The target is bacterial phosphopantetheine adenylyltransferase.

Target sequence: MGMGIYPGSFDPITSGHLDIIRRVQPILGEVILLISQNPKKTYLFTEQERKLLAEEALKGIPGVTVAVHEGLTVDYAKKQNARVIVRGLRAVSDYEYELVMANMNKKLAPMVETMIVFASPEFYYVSSNTVKEVAQNGGSVQGLVPVGVEKALQAKYADRVKDLRARQAKA

Starting minibinder: MRVYYFKEDGLSVIIIDLDPDSKDIDDADFILFFEGVDEDDDGNLTFEDPFEKKIVEKIFEVYSR

Modelled complex:
Amino acid sequence: MGMGIYPGSFDPITSGHLDIIRRVQPILGEVILLISQNPKKTYLFTEQERKLLAEEALKGIPGVTVAVHEGLTVDYAKKQNARVIVRGLRAVSDYEYELVMANMNKKLAPMVETMIVFASPEFYYVSSNTVKEVAQNGGSVQGLVPVGVEKALQAKYADRVKDLRARQAKA
Amino acid sequence: MRVYYFKEDGLSVIIIDLDPDSKDIDDADFILFFEGVDEDDDGNLTFEDPFEKKIVEKIFEVYSR
């Protein structure tokens, strides 16, 4: 079976992302989690942090490796001889966008297929942005992210949460 | 397992719902945007590309019980 590419920012990787990987790995055999680097985008975690956090989270899943790429995912797929781009969706409302992107990717790399995968219902509302919103306000993200990611989020938001707690104590 | 097939914007769209009791397309587990897939008179899918056929077969192998 051909290799699959699962692209995203993974800032950070979440349990929702892991669920998608667990769903496709038995189908595709080998999956590259492809950390996209966009110079115009601001990330909470550095490229190296995102890679290390993802590698730690994926240790228990066979056939999965982590790479970093700047540019079009289809260019990376062609370079790696990968035939499938995996896209994670949480709602059918994104279907039209993904159909447009699948058509564009097919024109750029005719041998590359697009596979949409939905996460299990328990992870439907889990996203990197939702997780960051909870963590920056002092909420628990236990169970929503890998343990290493949970600790990394606590470290990133430590000062913000301390200041929030100080303001709440004065109210 | 339920499988839906249609053509849209030049692609063959295959929607797979692993829960046979699901009544809504929003409950899909996989959507495949393939090319060169047709439906015969019996409703069976035919594939021009053996790789695309293999993906569908593997999904059935892994998740059909």

All structures and outcomes here are computed predictions, and no binding has been tested in the laboratory.

Q: The starting binder is the first parent, the design to beat. Its Leu11 touches target Ala102 and Asn103, Ile31 lies against target Tyr95, Ile116 and Phe118, Asp49 pairs with target Arg83, and Lys58 meets target Met1 and Ile27. How does a mutant with L11R, I31K, D49E and K58Y fare?

A: It scores far below the parent, with no reliable placement on the target. Two hydrophobic contact residues become charged, which probably suits their nonpolar neighbours poorly.

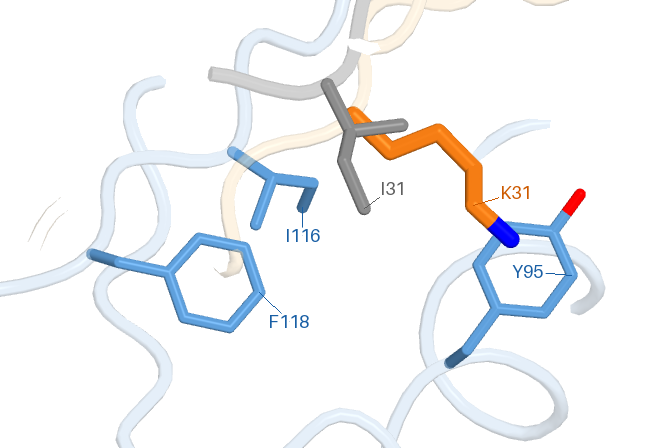
I31K overlaid on the parent's pose near target Tyr95, Ile116 and Phe118, with the old side chain gray, the new one orange and target residues blue. Throughout, dashed lines are the polar contacts of just the one model drawn; a bond that most other predictions lack is treated as absent in the text.

Q: What about F34L, E35F, I55Q and Y63E? Binder Phe34 rests on target Glu113 and Glu35 on target Lys106. In the binder's helix, Ile55 grazes target Ile27, while Tyr63 touches it and hydrogen-bonds to target Arg23's backbone.

A: This mutant ranks far lower, and its docking is uncertain. Removing an acid beside a lysine and making two helix positions more polar could both hurt.

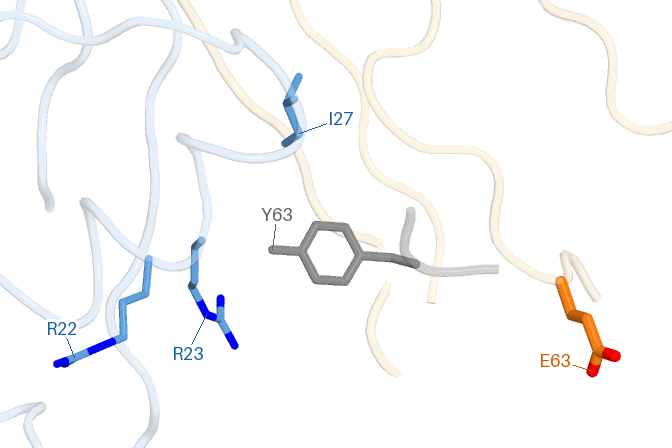
Y63E overlaid on the parent's pose, with target Arg22, Arg23 and Ile27.

Q: Binder Ala28 touches target Phe118, Phe51 covers target Met1, Gly2, Arg83, Val84 and Glu113, and Lys54 and Ile55 lie near target Met1. What follows from A28K, F51L, K54N and I55D?

A: The mutant falls far below the parent, without a dependable pose. A charge at position 55, facing hydrophobic target side chains, is one plausible cause.

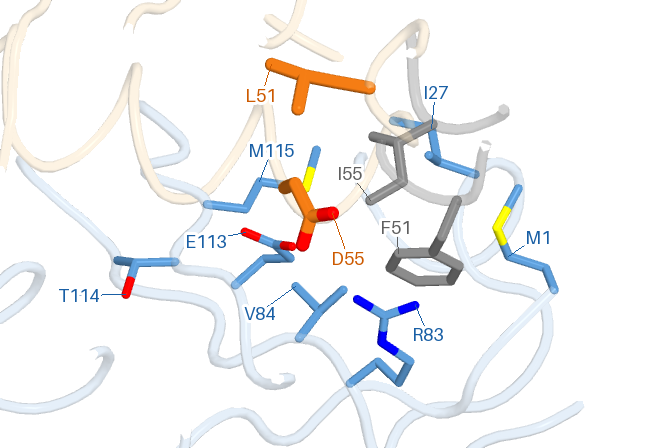
F51L and I55D overlaid on the parent's pose, with target Met1, Ile27, Arg83 and Val84.

Q: How do D9A, F51H, K54R and V62T compare? Besides the Phe51 and Lys54 contacts just described, binder Asp9 touches target Leu99 and Asn103, and Val62 sits on target Pro26.

A: They rank lower. Binder Ala9 and Thr62 keep the old contacts, but His51 holds only target Arg83, and Arg54 hardly reaches target Met1. Looser, more polar packing along the helix may be responsible.

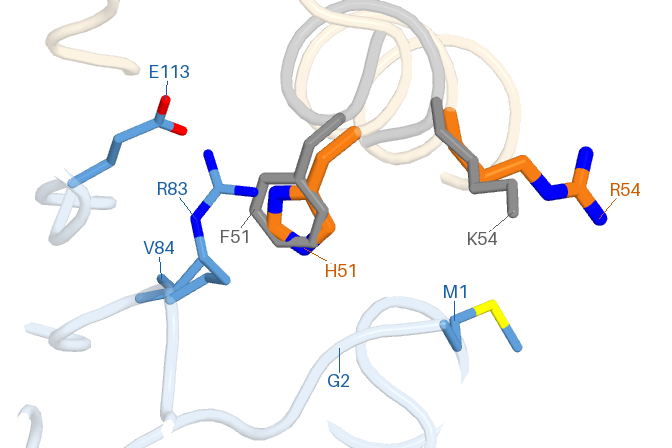
F51H and K54R beside target Met1, Gly2, Arg83, Val84 and Glu113.

Q: Binder Glu8 hydrogen-bonds to target Tyr95 and touches Leu99, close to the target's acidic Glu96. Binder Asp17 has no steady partner, Lys58 meets target Met1 and Ile27, and Val62 meets target Pro26. What do E8K, D17A, K58R and V62I do?

A: The mutant scores above the parent and replaces it, carrying all four substitutions forward. Binder Lys8 gives up the hydrogen bond but forms a salt bridge with target Glu96. Arg58 adds a hydrogen bond to target Pro26's backbone, and the larger Ile62 also reaches target Ile27. Turning repulsion into attraction likely helps, though no substitution is tested alone.

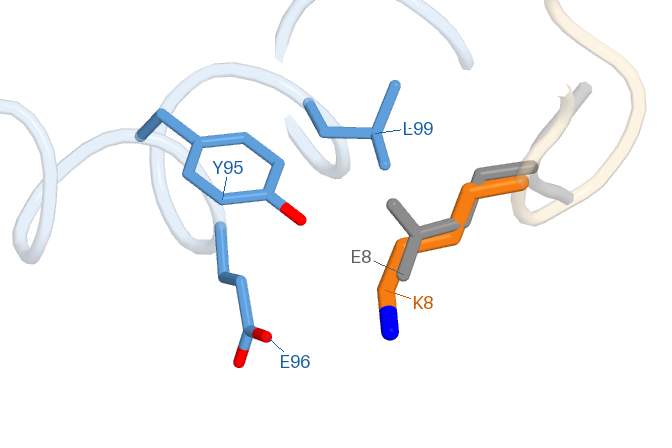
E8K with target Tyr95, Glu96 and Leu99.

Q: Where do I25M, F30L, I31L and E52Y lead? Binder Ile25 touches target Val92, Phe30 covers target Ile27, Met115 and Val117, Ile31 pairs backbones with target Ile116, and Glu52 abuts target Glu113.

A: Far below the parent. Binder Leu31 keeps the pairing and Tyr52 adds hydrogen bonds, but Leu30 retains only target Val117 and Met25 almost leaves target Val92. Lost packing may outweigh the additions, and leucine favors strands less than isoleucine does.

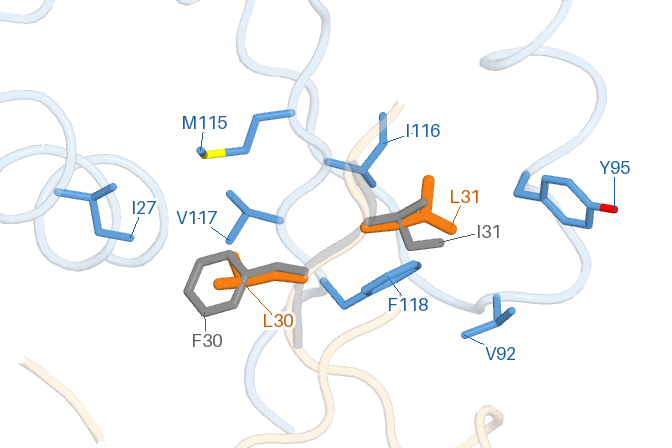
I31L and F30L with target Ile27, Tyr95, Met115, Ile116, Val117 and Phe118.

Q: Binder Phe6 touches target Tyr95, Asp29 bridges to target Arg23 and pairs backbones with Phe118, and Lys54 and Ile55 lie by target Met1. How does F6Y, D29Y, K54V and I55V rank?

A: Much lower. Binder Tyr6 hydrogen-bonds to target Tyr95, and the two valines stay near target Met1. Tyr29 keeps the backbone pairing but loses the salt bridge, a likely cost.

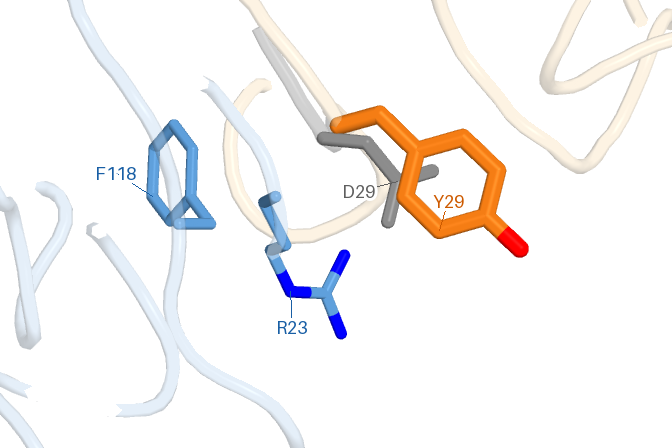
D29Y with target Arg23 and Phe118.

Q: Consider A28D, E35L, K54Q and R58K. Binder Ala28 meets target Phe118, Glu35 meets target Lys106, Lys54 meets target Met1, and Arg58 bonds to target Pro26's backbone. What happens?

A: The mutant scores far below the parent, and no convincing complex emerges. Placing an acid against a phenyl ring while removing one beside a lysine may explain it.

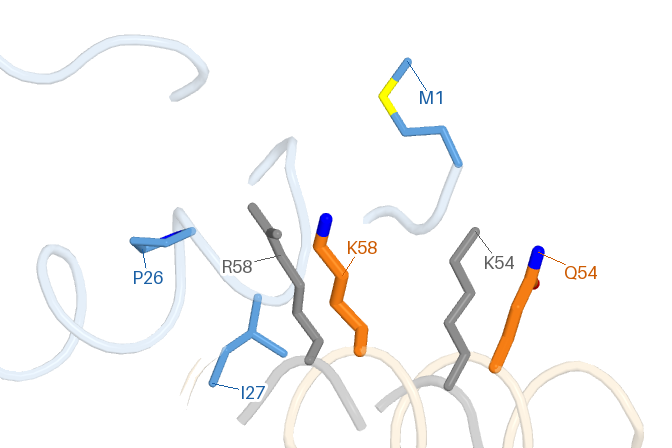
R58K and K54Q with target Met1, Pro26 and Ile27.

Q: Binder strand residue Phe33 contacts target Tyr95, Glu98, Leu99, Ala102, Thr114 and Ile116. In the binder's helix, Glu52 abuts target Glu113, Glu57 has no steady partner, and Ile59 touches target Ile27. What of F33L, E52N, E57D and I59F?

A: This mutant ranks higher and becomes the parent, with all four retained. Binder Leu33 keeps every partner but target Tyr95. Asn52 hydrogen-bonds to target Glu113, Phe59 extends to target Met115, and Glu35 now bridges to target Lys106. Relief of the repulsion between acids plausibly contributes, but the credit cannot be divided.

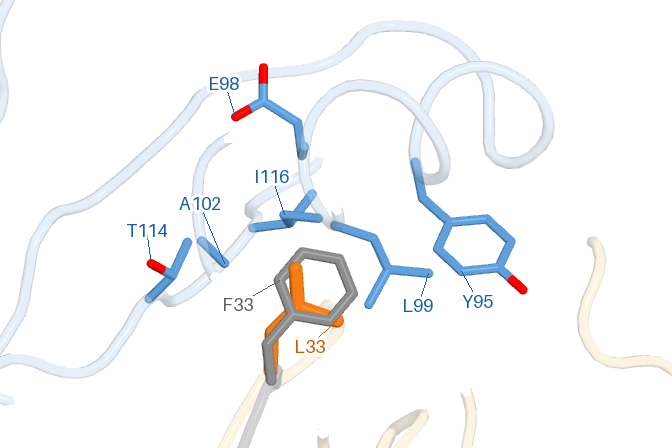
F33L with target Tyr95, Glu98, Leu99, Ala102, Thr114 and Ile116.

Q: What comes of K54E, R58K, F59I and S64G? Binder Lys54 and Ser64 now lack steady contacts, Arg58 engages target Met1, Pro26 and Ile27, and Phe59 spans target Ile27 and Met115.

A: The mutant scores about level, so the parent stays. Binder Lys58 and Ile59 hold only target Ile27, but Glu54 reaches target Met1 and Ile55 gains target Leu28. Neither Arg58 nor Phe59 appears essential.

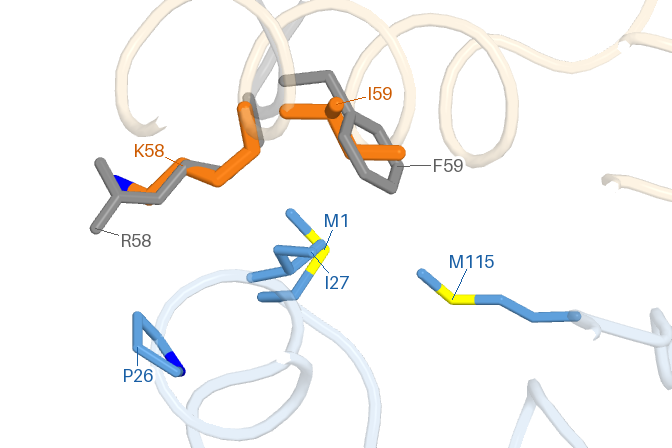
R58K and F59I with target Met1, Pro26, Ile27 and Met115.

Q: Binder Leu11 lies on target Leu99, Ala102 and Asn103, Leu18 brushes target Arg23, Phe30 covers target Arg23 and Val117, and Phe51 covers target Gly2, Arg83 and Val84. How do L11Y, L18Q, F30N and F51M perform?

A: They rank far lower, leaving the binder's position unresolved. Binder Asn30 offers little hydrophobic surface, and Tyr11 may crowd the target helix.

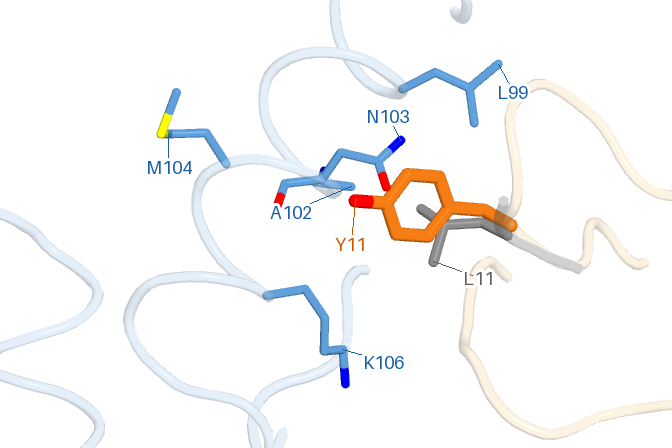
L11Y overlaid on the parent's pose, with target Leu99, Ala102 and Asn103.

Q: What about F30L, E35A, D49R and I62V? Binder Phe30 covers target Arg23 and Val117, Glu35 and Asp49 bridge to target Lys106 and Arg83 respectively, and Ile62 touches target Pro26 and Ile27.

A: The mutant lands far below the parent, with no trustworthy pose. Neither salt bridge can survive these substitutions, and binder Arg49 would probably repel target Arg83.

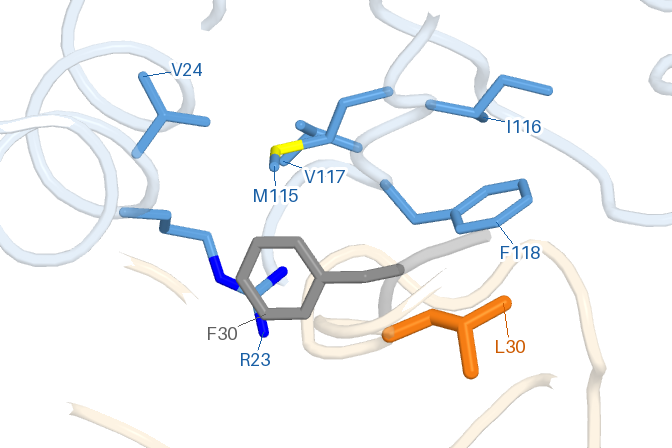
F30L overlaid on the parent's pose, with target Arg23, Met115 and Val117.

Q: Binder Lys8 bridges to target Glu96, strand residue Leu32 touches target Met115, Phe51 lies on target Val84, and Arg58 bonds to target Pro26. How does K8T, L32P, F51Y and R58E fare?

A: It ranks much lower and cannot be placed with confidence. Proline lacks a backbone NH and probably distorts the binder strand that pairs with the target, while Thr8 cannot form a salt bridge.

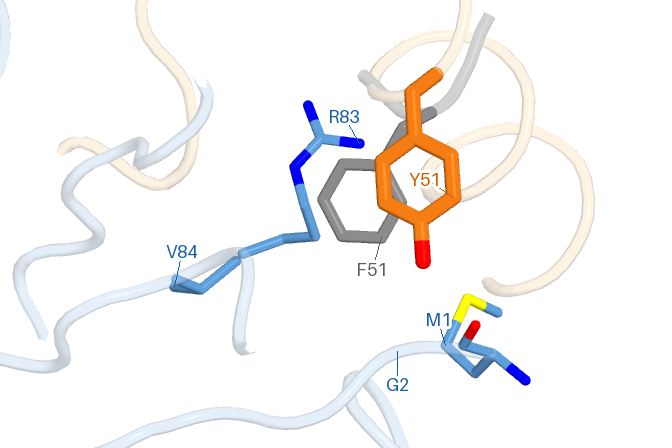
F51Y overlaid on the parent's pose, with target Met1, Gly2, Arg83 and Val84.

Q: What do F30W, L33D, E35N and F59Y bring? Binder Phe30 touches target Val117, Leu33 nestles among target Leu99, Ala102 and Ile116, Glu35 pairs with target Lys106, and Phe59 meets target Ile27 and Met115.

A: A score far below the parent's, and an uncertain pose. Burying binder Asp33 among nonpolar side chains is likely costly, and Asn35 lacks the charge that complements target Lys106.

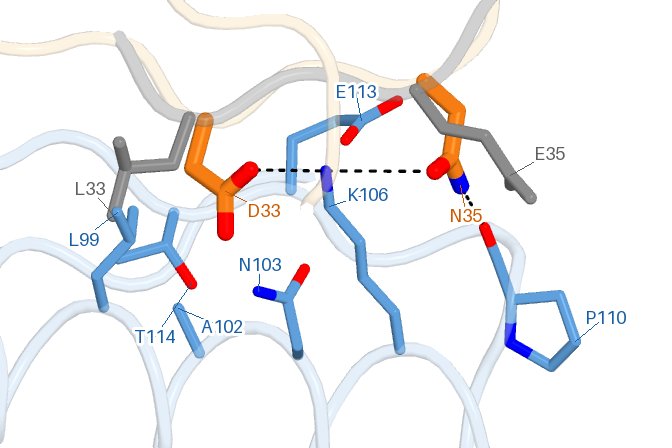
L33D and E35N with target Leu99, Ala102, Lys106 and Thr114.

Q: Binder Leu18 and Tyr63 graze target Arg23, Leu33 sits between target Leu99 and Thr114, and Lys54 has no steady partner. Where do L18K, L33I, K54R and Y63F rank?

A: Lower than the parent. Binder Arg54 gains target Met1 and Phe63 settles on target Ile27, but Lys18 puts a positive charge near target Arg23. Ile33 also loses side-chain packing on target Thr114. Repulsion and a poorer fit may both matter.

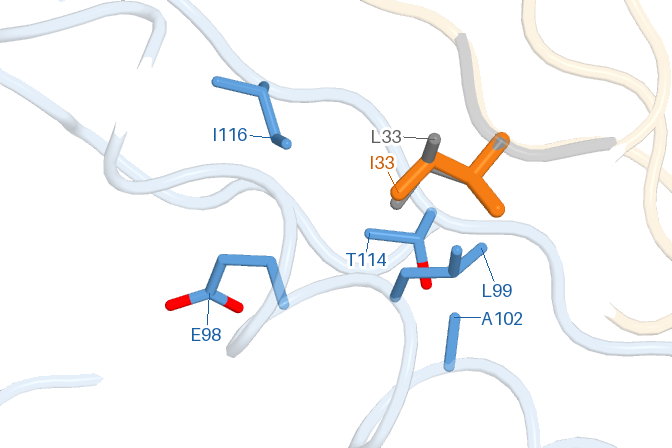
L33I with target Glu98, Leu99, Ala102, Thr114 and Ile116.

Q: How about K8V, L33G, F51R and N52G? Binder Lys8 pairs with target Glu96, Leu33 fills the space by target Ala102, Phe51 rests on target Arg83, and Asn52 bonds to target Glu113.

A: The mutant scores far below the parent and finds no credible pose. Glycines remove side-chain contacts and may loosen both strand and helix, while binder Arg51 would face another arginine.

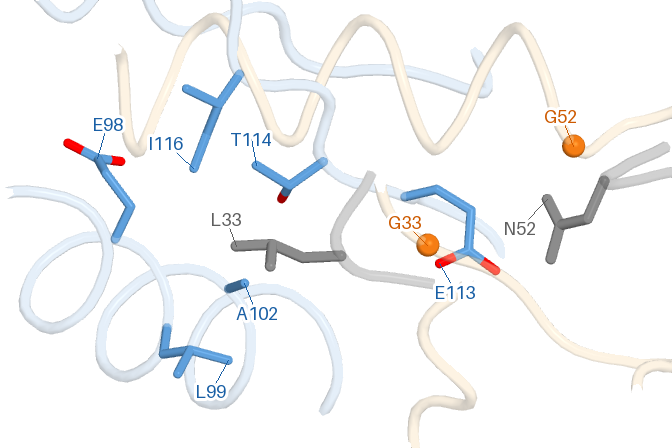
L33G and N52G overlaid on the parent's pose, with target Leu99, Ala102, Glu113 and Ile116.

Q: Binder Lys8 and Asp49 bridge to target Glu96 and Arg83 respectively, while Ile31 and Leu33 both contact target Ile116. What results from K8A, I31M, L33F and D49W?

A: It ranks far lower, with docking in doubt. Phe33 was accommodated in earlier parents, so the two removed charges or the flexible Met31 are likelier causes.

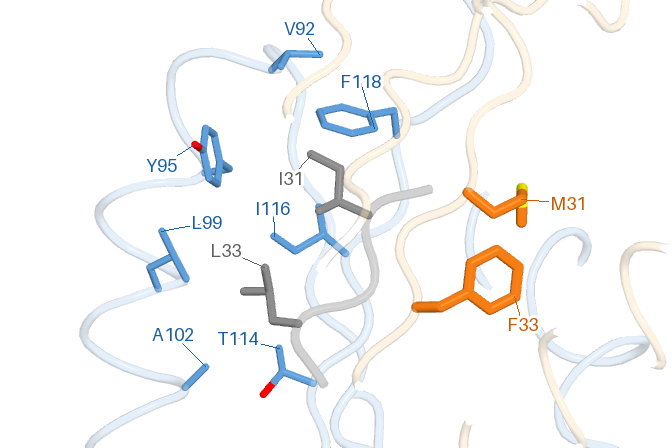
L33F and I31M overlaid on the parent's pose, with target Tyr95, Leu99, Ile116 and Phe118.

Q: What is the effect of L11F, D26E, L32F and K54H? Binder Leu11 touches target Leu99, Ala102 and Asn103, Asp26 skims target Val92, Leu32 touches target Met115, and Lys54 has no steady partner.

A: The mutant scores below the parent. Both phenylalanines keep the old contacts, but binder Leu33 loses target Glu98 and Ala102. The bulkier rings may nudge it out of place.

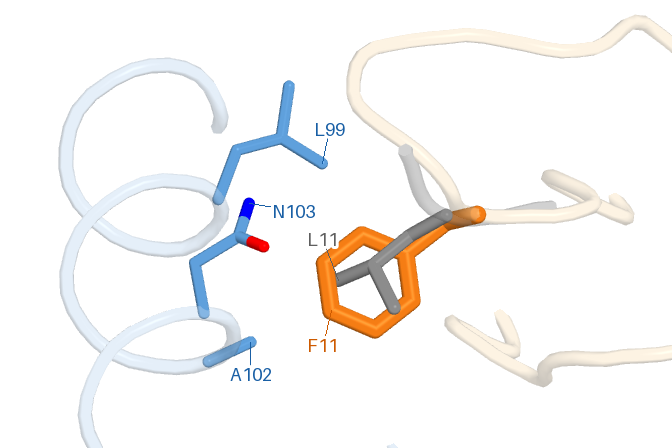
L11F with target Leu99, Ala102 and Asn103.

Q: Binder Ile15 and Lys54 make no steady contact, Glu35 bridges to target Lys106, and Phe51 covers target Gly2, Arg83 and Val84. How do I15F, E35D, F51V and K54R compare?

A: They rank about even, and the parent stays. Binder Asp35 touches target Lys106 without the salt bridge, and Val51 keeps only target Arg83. Phe15 newly reaches target Val92 and Tyr95, perhaps compensating.

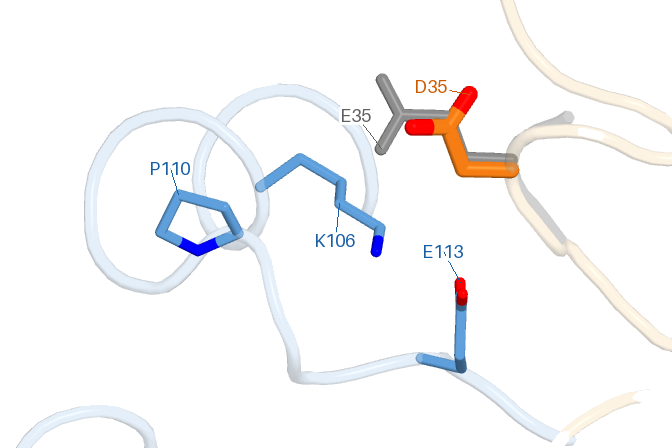
E35D with target Lys106, Pro110 and Glu113.

The best design overall ranks higher than the start, has a confidently predicted interface, and carries E8K, D17A, F33L, E52N, E57D, K58R, I59F and V62I.

Final sequence: MRVYYFKKDGLSVIIIALDPDSKDIDDADFILLFEGVDEDDDGNLTFEDPFNKKIVDRFFEIYSR

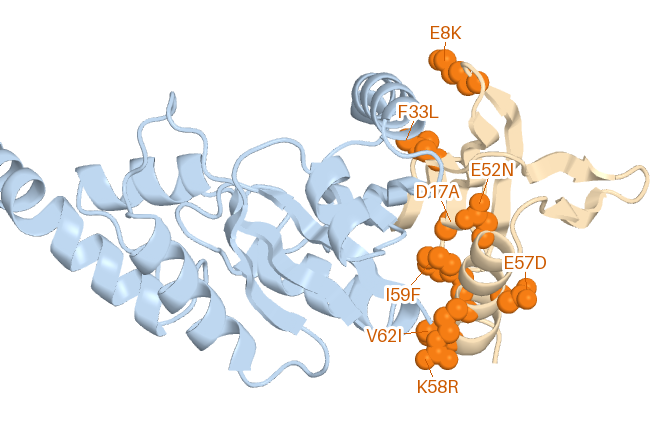
The final complex, with the target pale blue, the binder pale orange and side chains that differ from the start as orange spheres.

Because substitutions come in groups, preferences at single positions are inferences. The predictions favor a binder strand whose residues 29, 31 and 33 pair backbones with target Phe118, Ile116 and Thr114. Its hydrophobic core contacts come from Phe30, Ile31, Leu32 and leucine or phenylalanine at 33, supported by Leu11 against the target helix. The binder's helix should cover target Pro26 and Ile27 with nonpolar residues at 55, 59 and 62, while positions 51, 54 and 58 allow some variation.

Around this core, the predictions favor complementary polar groups on the binder: Lys8 for target Glu96, Asp29 for target Arg23, an acid at 35 for target Lys106, Asp49 for target Arg83, and neutral Asn52 for target Glu113. They disfavor charges at the hydrophobic positions, proline or glycine in the pairing strand, bulkier residues at 11, and new like charges near the target's arginines.